# Mutating a nanobody against a Pam3 plug gp18 domain protein

The target is a cyanophage baseplate Pam3 plug gp18 domain-containing protein from Halobacteriales.

Target sequence: MTVETIPIPTEKAKRKEPIRLETTELDAWPGHRFEIRFDWNGQLDRWVLRLTHVETGREFVRAPACLMREYALDPYVTFVLFDPANQAERVTPENLGDGVELGVFPGPGGGS

Starting nanobody, numbered sequentially rather than by an antibody scheme: EVQLVESGGGLVQAGGSLRLSCVASGIIFHDNQTAWYRQPPGNERDWVATIFLGITKYADSVKGRFTVSRDNAKNTLYLQMNSLEPEDTATYYCWDKRNNIWGQGTLVTVSS

A model of the two together, with the target as the first chain:
């Protein structure tokens, strides 16, 4: 079982460019991958996070990217944005991937 | 009453090791972000290491030498410090994000 952080391209984040990432295959959920998208919304001055199960195309999450909010993709995984040094008050273009990290950990169900 | 109590500090020669403990009462560490900070003499408090949902993160100055861990059954946070250097001399504090509380600190002195 793997608990890890997902690397985020800091230069794209600083330029407010769309970010698209995909998980590798997780030990707890073989054959399941998750697409992670960050899109900057300049009108709201925030990132919007979208999380999709690749194999089915199902979008589980479309929400503002907030620190310490658990984004559950039940039964598979939960994502969280956090600042280990606790210096950030919110997720910004300057800190996404650079101080603010995206963690992923297993959900309540294992193996389908 | 919520308390964090650090222990395990002391005087050690350079190259030595120490293990710090932080016992919590009145709160549960379980799924909370908890961290170690240190305050060198005459300086500000600096982040050292964080554990959150099984994810560990470290300041660059301590990577590879320090290991943070948590025993949830004992409600205790640990910091294993190896290959200690005089620059590691500081008062070490345990911190709990949920309640925003600090322990009293435990002094580590590393002599040449």
């Amino acid at each position: 079982m793997t608990v890890e952080t997902i690397p985020i391209p800091t230069e794209k984040a600083k330029r407010k460019e769309p970010i698209r990432l995909e998980t590798t295959e997780l030990d707890a959920w073989p054959g399941h991958r998750f697409e992670i998208r960050f899109d900057w919304n300049g009108q709201l001055d925030r990132w919007v996070l979208r999380l999709t199960h690749v194999e089915t195309g199902r979008e589980f999450v479309r929400a503002p990217a907030c620190l310490m909010r658990e984004y559950a993709l039940d039964p598979y995984v939960t994502f969280v944005l956090f600042d280990p040094a606790n210096q950030a008050e919110r997720v910004t273009p300057e800190n996404l991937g650079d101080g603010v990290e995206l963690g992923v950990f297993p959900g309540p169900g294992g193996g389908s | 009453e919520v308390q964090l109590v650090e222990s395990g500090g002391g005087l050690v020669q350079a190259g030595g090791s120490l293990r710090l403990s932080c016992v919590a009462s009145g709160i549960i560490f379980h799924d909370n972000q908890t961290a170690w900070y240190r305050q060198p003499p005459g300086n500000e408090r600096d982040w050292v290491a964080t554990i959150f949902l099984g994810i560990t993160k470290y300041a660059d100055s301590v990577k590879g030498r320090f290991t943070v861990s948590r025993d949830n059954a004992k409600n205790t946070l640990y910091l294993q410090m190896n290959s200690l250097e005089p620059e590691d001399t500081a008062t070490y504090y345990c911190w709990d994000k949920r309640n925003n509380i600090w322990g009293q600190g435990t002094l580590v002195t590393v002599s040449s």

All structures and outcomes here are computational predictions, not measurements.

## Trial 1: T50->I/K97->Y

Q: Is predicted binding worse or better with the nanobody mutations T50->I/K97->Y?

A: Far worse, so the starting design remains the baseline. There, T50 in CDR2 hydrogen-bonds to the backbone of target P84, while K97 in CDR3 touches target M68 and hydrogen-bonds to target N86. The variant cannot be placed reliably, perhaps because both bonds are disrupted.

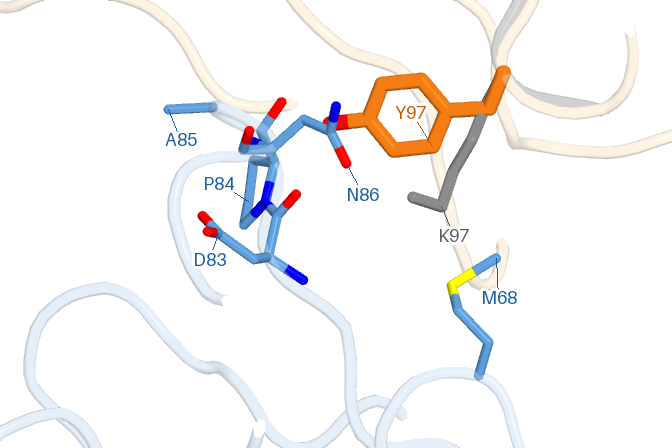
K97->Y overlaid on the baseline pose, with the old side chain gray, the new one orange, and target residues including M68 and N86 blue. Here and below, any dashes link polar atoms that lie close in one sampled model; some don't hold up in repeat predictions, and the text doesn't count them.

## Trial 2: I55->E/K97->Y

Q: If I55->E/K97->Y were made, would predicted binding suffer?

A: Yes, severely. I55 in CDR2 normally rests against target V3, T5 and F82, a largely nonpolar patch where glutamate's charge is probably unwelcome. No dependable pose emerges, however, and K97->Y could also be responsible.

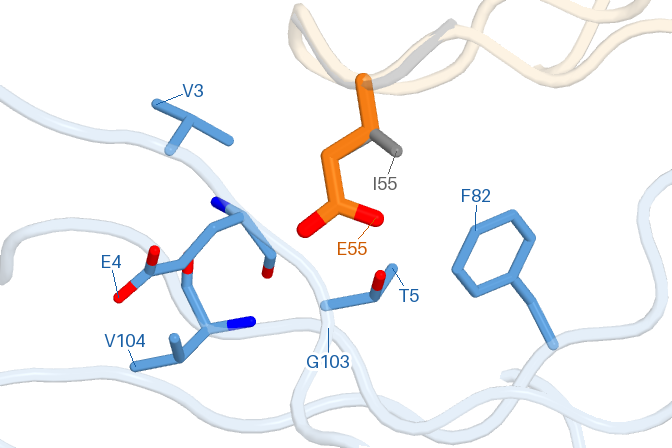
I55->E overlaid on the baseline pose, near target V3, T5 and F82.

## Trial 3: F52->L/I55->R

Q: Is it correct that F52->L/I55->R outperforms the baseline in predicted binding?

A: Incorrect; it underperforms badly, and its placement is uncertain. The baseline's F52, in CDR2, covers target M68, V80 and F82. Leucine offers that hydrophobic cluster less surface, and arginine brings a charge to its edge; either could hurt.

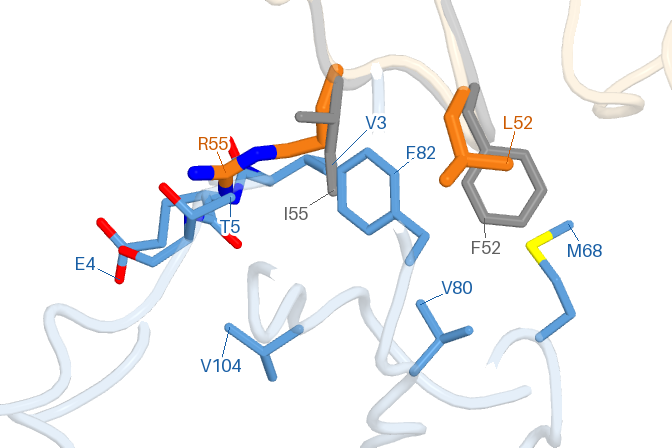
F52->L/I55->R overlaid on the baseline pose, near target V3, M68, V80 and F82.

## Trial 4: F52->W/L53->G

Q: Is modelled binding worse or better with F52->W/L53->G?

A: Much worse, with no trustworthy pose. Tryptophan may be too bulky for the space F52 fills. Glycine removes the CDR2 side chain that meets target F105 and may also loosen the loop.

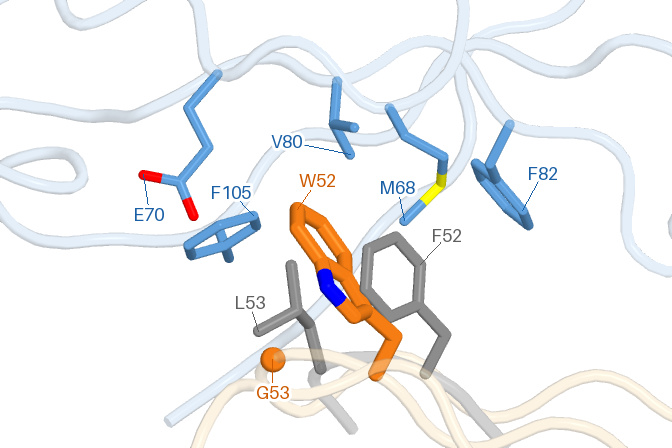
F52->W/L53->G beside target M68, V80, F82 and F105.

## Trial 5: Q33->M/N99->Y

Q: If Q33->M/N99->Y were made, would predicted binding suffer?

A: No, it would improve, and this variant becomes the baseline. Q33 in CDR1 hydrogen-bonds to the backbone of target D83 and P84, whereas methionine nestles against target M68, F82 and P84. Flexible, nonpolar packing seems to repay the lost bonds. Position 99 in CDR3 makes no lasting contact before or after, so M33 is the likelier contributor, though it is not tested alone.

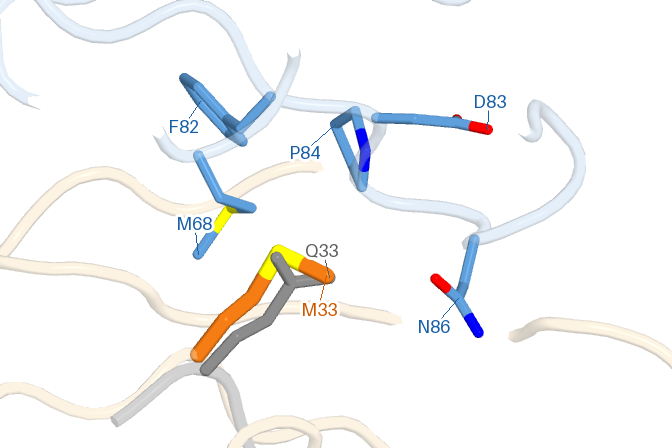
Q33->M beside target M68, F82, D83 and P84.

## Trial 6: T50->I/K97->H

Q: Is it correct that T50->I/K97->H beats the baseline in predicted binding?

A: Incorrect; it falls far short, without a reliable pose. Isoleucine is branched like threonine but has no hydroxyl to offer the backbone of target P84. Histidine may not reach target N86 as lysine does.

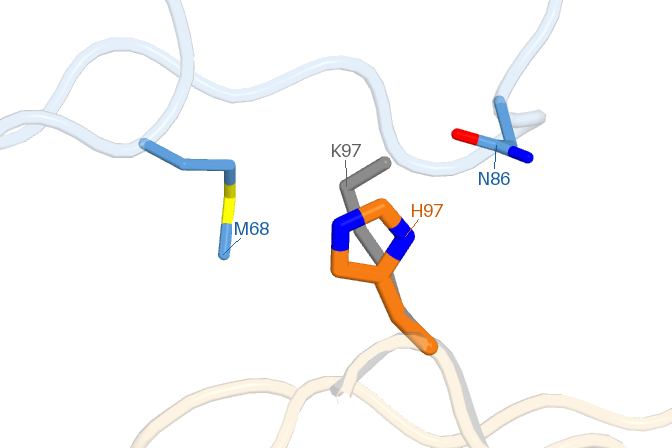
K97->H overlaid on the baseline pose, near target M68 and N86.

## Trial 7: M33->H/K97->M

Q: Is predicted binding worse or better with M33->H/K97->M?

A: Far worse, and the new contacts are uncertain. Histidine puts a polar ring where M33 meets target M68, F82 and P84. Methionine at 97 keeps a long chain but lacks the amino group that presumably bonds to target N86.

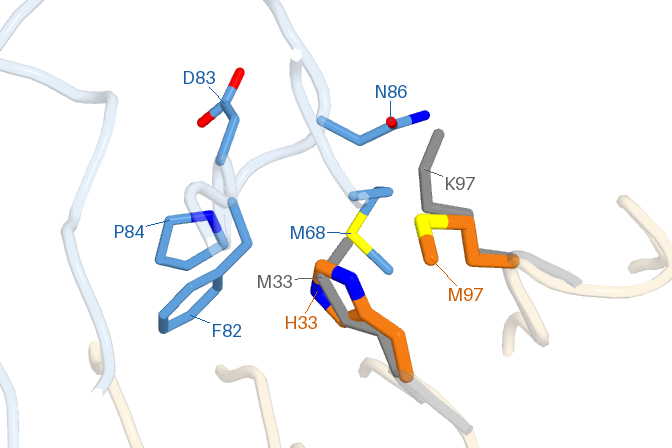
M33->H/K97->M overlaid on the baseline pose, near target M68, F82 and N86.

## Trial 8: M33->I/L53->I

Q: Would modelled binding suffer with M33->I/L53->I?

A: Yes, greatly. Both positions stay hydrophobic, yet no convincing complex forms. Isoleucine branches close to the backbone, so it may fail to reproduce M33's reach toward target M68 and F82, or L53's fit against target F105.

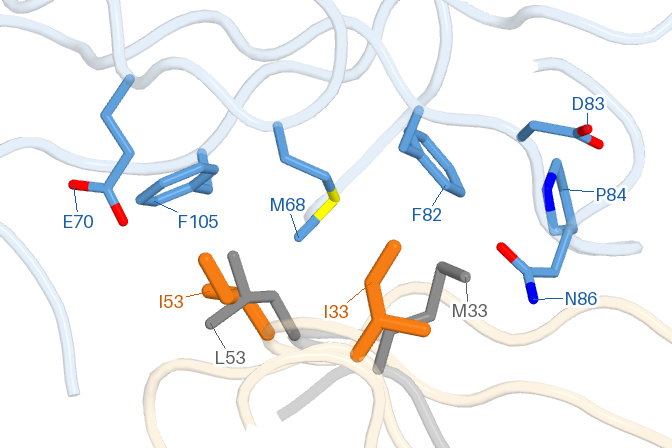
M33->I/L53->I beside target M68, F82, P84 and F105.

## Trial 9: F52->L/W95->R

Q: Is it correct to expect F52->L/W95->R to bind better than the baseline?

A: Incorrect; it is predicted to do far worse. Two aromatic side chains disappear: F52 from the target's hydrophobic cluster, and W95, in CDR3, from beside target N86. The pose is unresolved, and their effects cannot be separated.

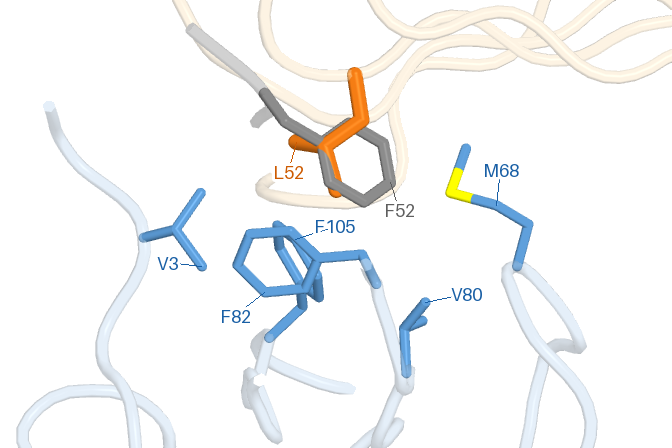
F52->L beside target M68, V80 and F82.

## Trial 10: T50->F/K97->S

Q: Is computed binding worse or better with T50->F/K97->S?

A: Much worse, with no settled pose. Phenylalanine cannot replace threonine's hydroxyl and may crowd target P84. Serine is probably too short to span target M68 and N86 as K97 does.

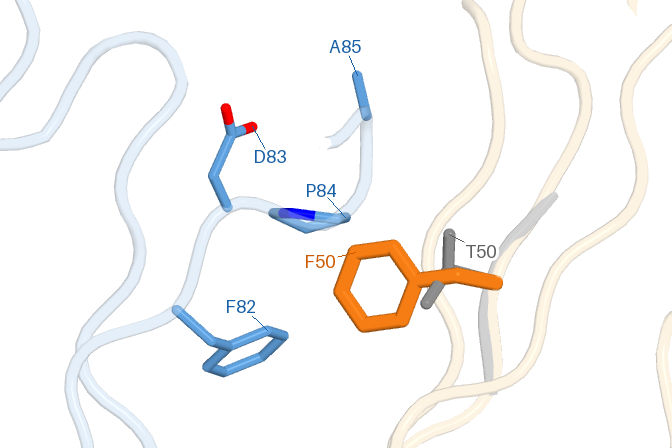
T50->F overlaid on the baseline pose, near target F82, P84 and A85.

## Trial 11: M33->G/T50->R

Q: If M33->G/T50->R were made, would predicted binding suffer?

A: Yes, heavily. Both original residues touch target P84. Glycine gives up methionine's packing, while arginine puts a long, charged chain in a small residue's place. Either might explain why the variant cannot be positioned confidently.

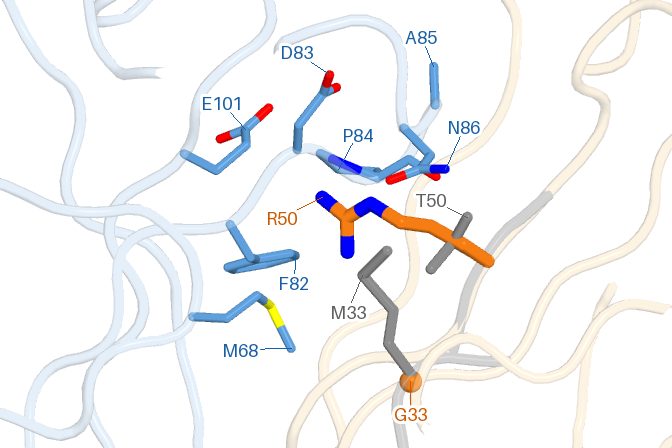
M33->G/T50->R overlaid on the baseline pose, near target M68, F82 and P84.

## Trial 12: T50->I/I55->L

Q: Is it correct that T50->I/I55->L outperforms the baseline in modelled binding?

A: Incorrect; it trails far behind and has no dependable pose. In this baseline, I55 contacts target V3, E4, T5, F82 and F105, a fit that leucine may disturb. T50->I now fares poorly even with K97 intact, which suggests the hydroxyl matters, although a second mutation always accompanies it.

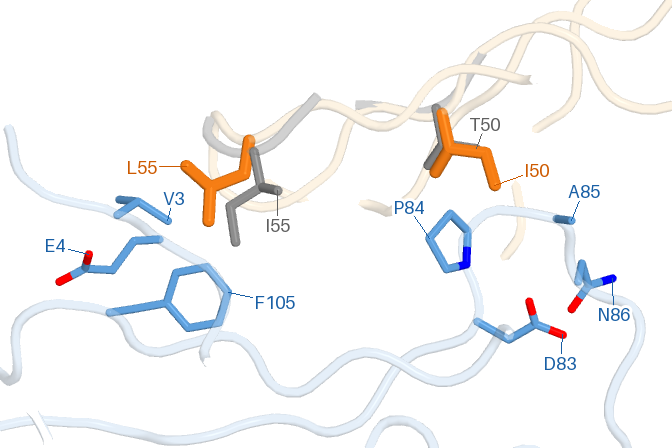
T50->I/I55->L overlaid on the baseline pose, near target V3, P84 and F105.

## Trial 13: F52->M/W95->H

Q: Is predicted binding worse or better with F52->M/W95->H?

A: Far worse, leaving the arrangement in doubt. Methionine lacks the flat ring that F52 presents to target M68, V80 and F82, and histidine offers target N86 less surface than tryptophan. Reduced packing is a plausible cause.

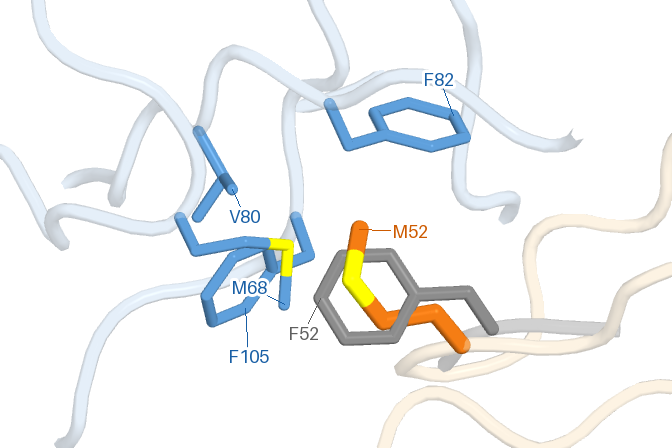
F52->M beside target M68, V80, F82 and F105.

## Trial 14: L53->F/K57->R

Q: If L53->F/K57->R were made, would predicted binding suffer?

A: No, it would improve, and both mutations enter the baseline. F53 keeps leucine's contact with target F105 and also reaches target V3. R57, in CDR2, preserves lysine's hydrogen bond to target T5, salt bridge with E101 and packing against P84 and E101, though it no longer packs against T5. The larger ring may add hydrophobic contact, or arginine may hold its polar partners more favorably; neither is isolated.

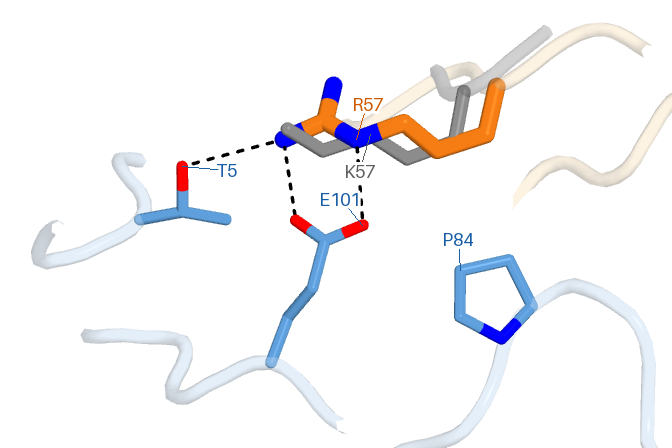
K57->R beside target T5, P84 and E101.

## Trial 15: F52->V/R57->K

Q: Is it correct that F52->V/R57->K beats the baseline in predicted binding?

A: Incorrect; it underperforms and is dropped. F52 touches target M68, V80, F82 and F105 in this baseline, but valine reaches only F82. Nearby nanobody contacts shift too: M33 loses target F82, F53 trades target V3 for E70 and V80, and I55 trades target F105 for G103. Lysine retains all of R57's partners, so the missing ring is the likelier cause.

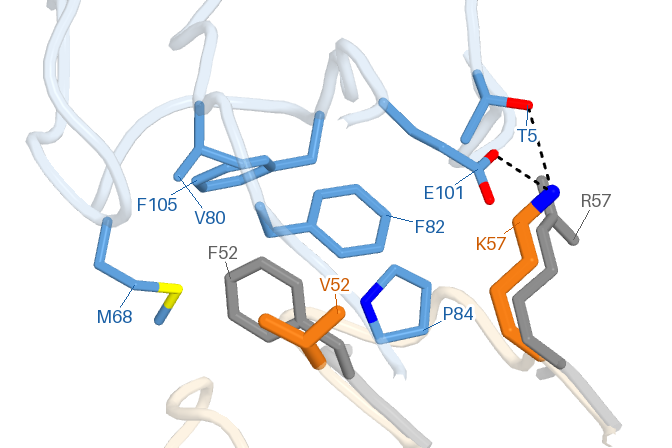
F52->V/R57->K beside target T5, M68, V80, F82 and E101.

## Trial 16: D31->N/F53->R

Q: Is predicted binding worse or better with D31->N/F53->R?

A: Better, and both mutations are kept. R53 gives up target V3 but still lies against F105 and gains a salt bridge with target E70. Arginine seems to suit this border between nonpolar and acidic surface. Position 31 in CDR1 has no persistent contact either way, although removing its negative charge could help near an acidic target.

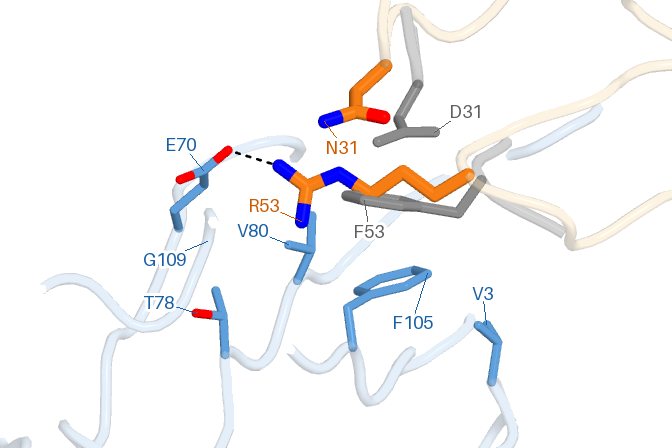
D31->N/F53->R with target V3, E70, V80 and F105.

## What this target wants from a binder

The best design carries D31->N/Q33->M/L53->R/K57->R/N99->Y. It is predicted to bind far better than the starting nanobody, with a confidently modelled interface.

Final sequence: EVQLVESGGGLVQAGGSLRLSCVASGIIFHNNMTAWYRQPPGNERDWVATIFRGITRYADSVKGRFTVSRDNAKNTLYLQMNSLEPEDTATYYCWDKRYNIWGQGTLVTVSS

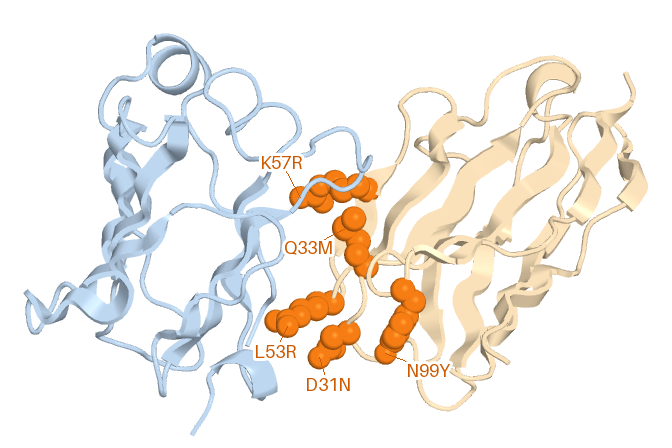
The final complex, with the target pale blue, the nanobody pale orange, and side chains that differ from the start as orange spheres.

The predictions favor a closely fitted hydrophobic center over target M68, V80, F82 and F105. The nanobody supplies it with flexible methionine at 33, phenylalanine at 52 and isoleucine at 55.

Around that center, they favor polar anchors. Nanobody T50 and the framework residues Y37 and W47 hydrogen-bond to the target backbone at P84 and A85, while W95 and K97 hold target N86. Long, positive side chains at 53 and 57 pair with target E70 and E101, respectively.

The predictions discourage replacing F52, removing the hydroxyl at 50, putting charge at 55, or giving up W95 or K97. Even swaps among similar hydrophobic residues can be costly. Because every trial pairs two mutations, these preferences for individual positions remain inferences.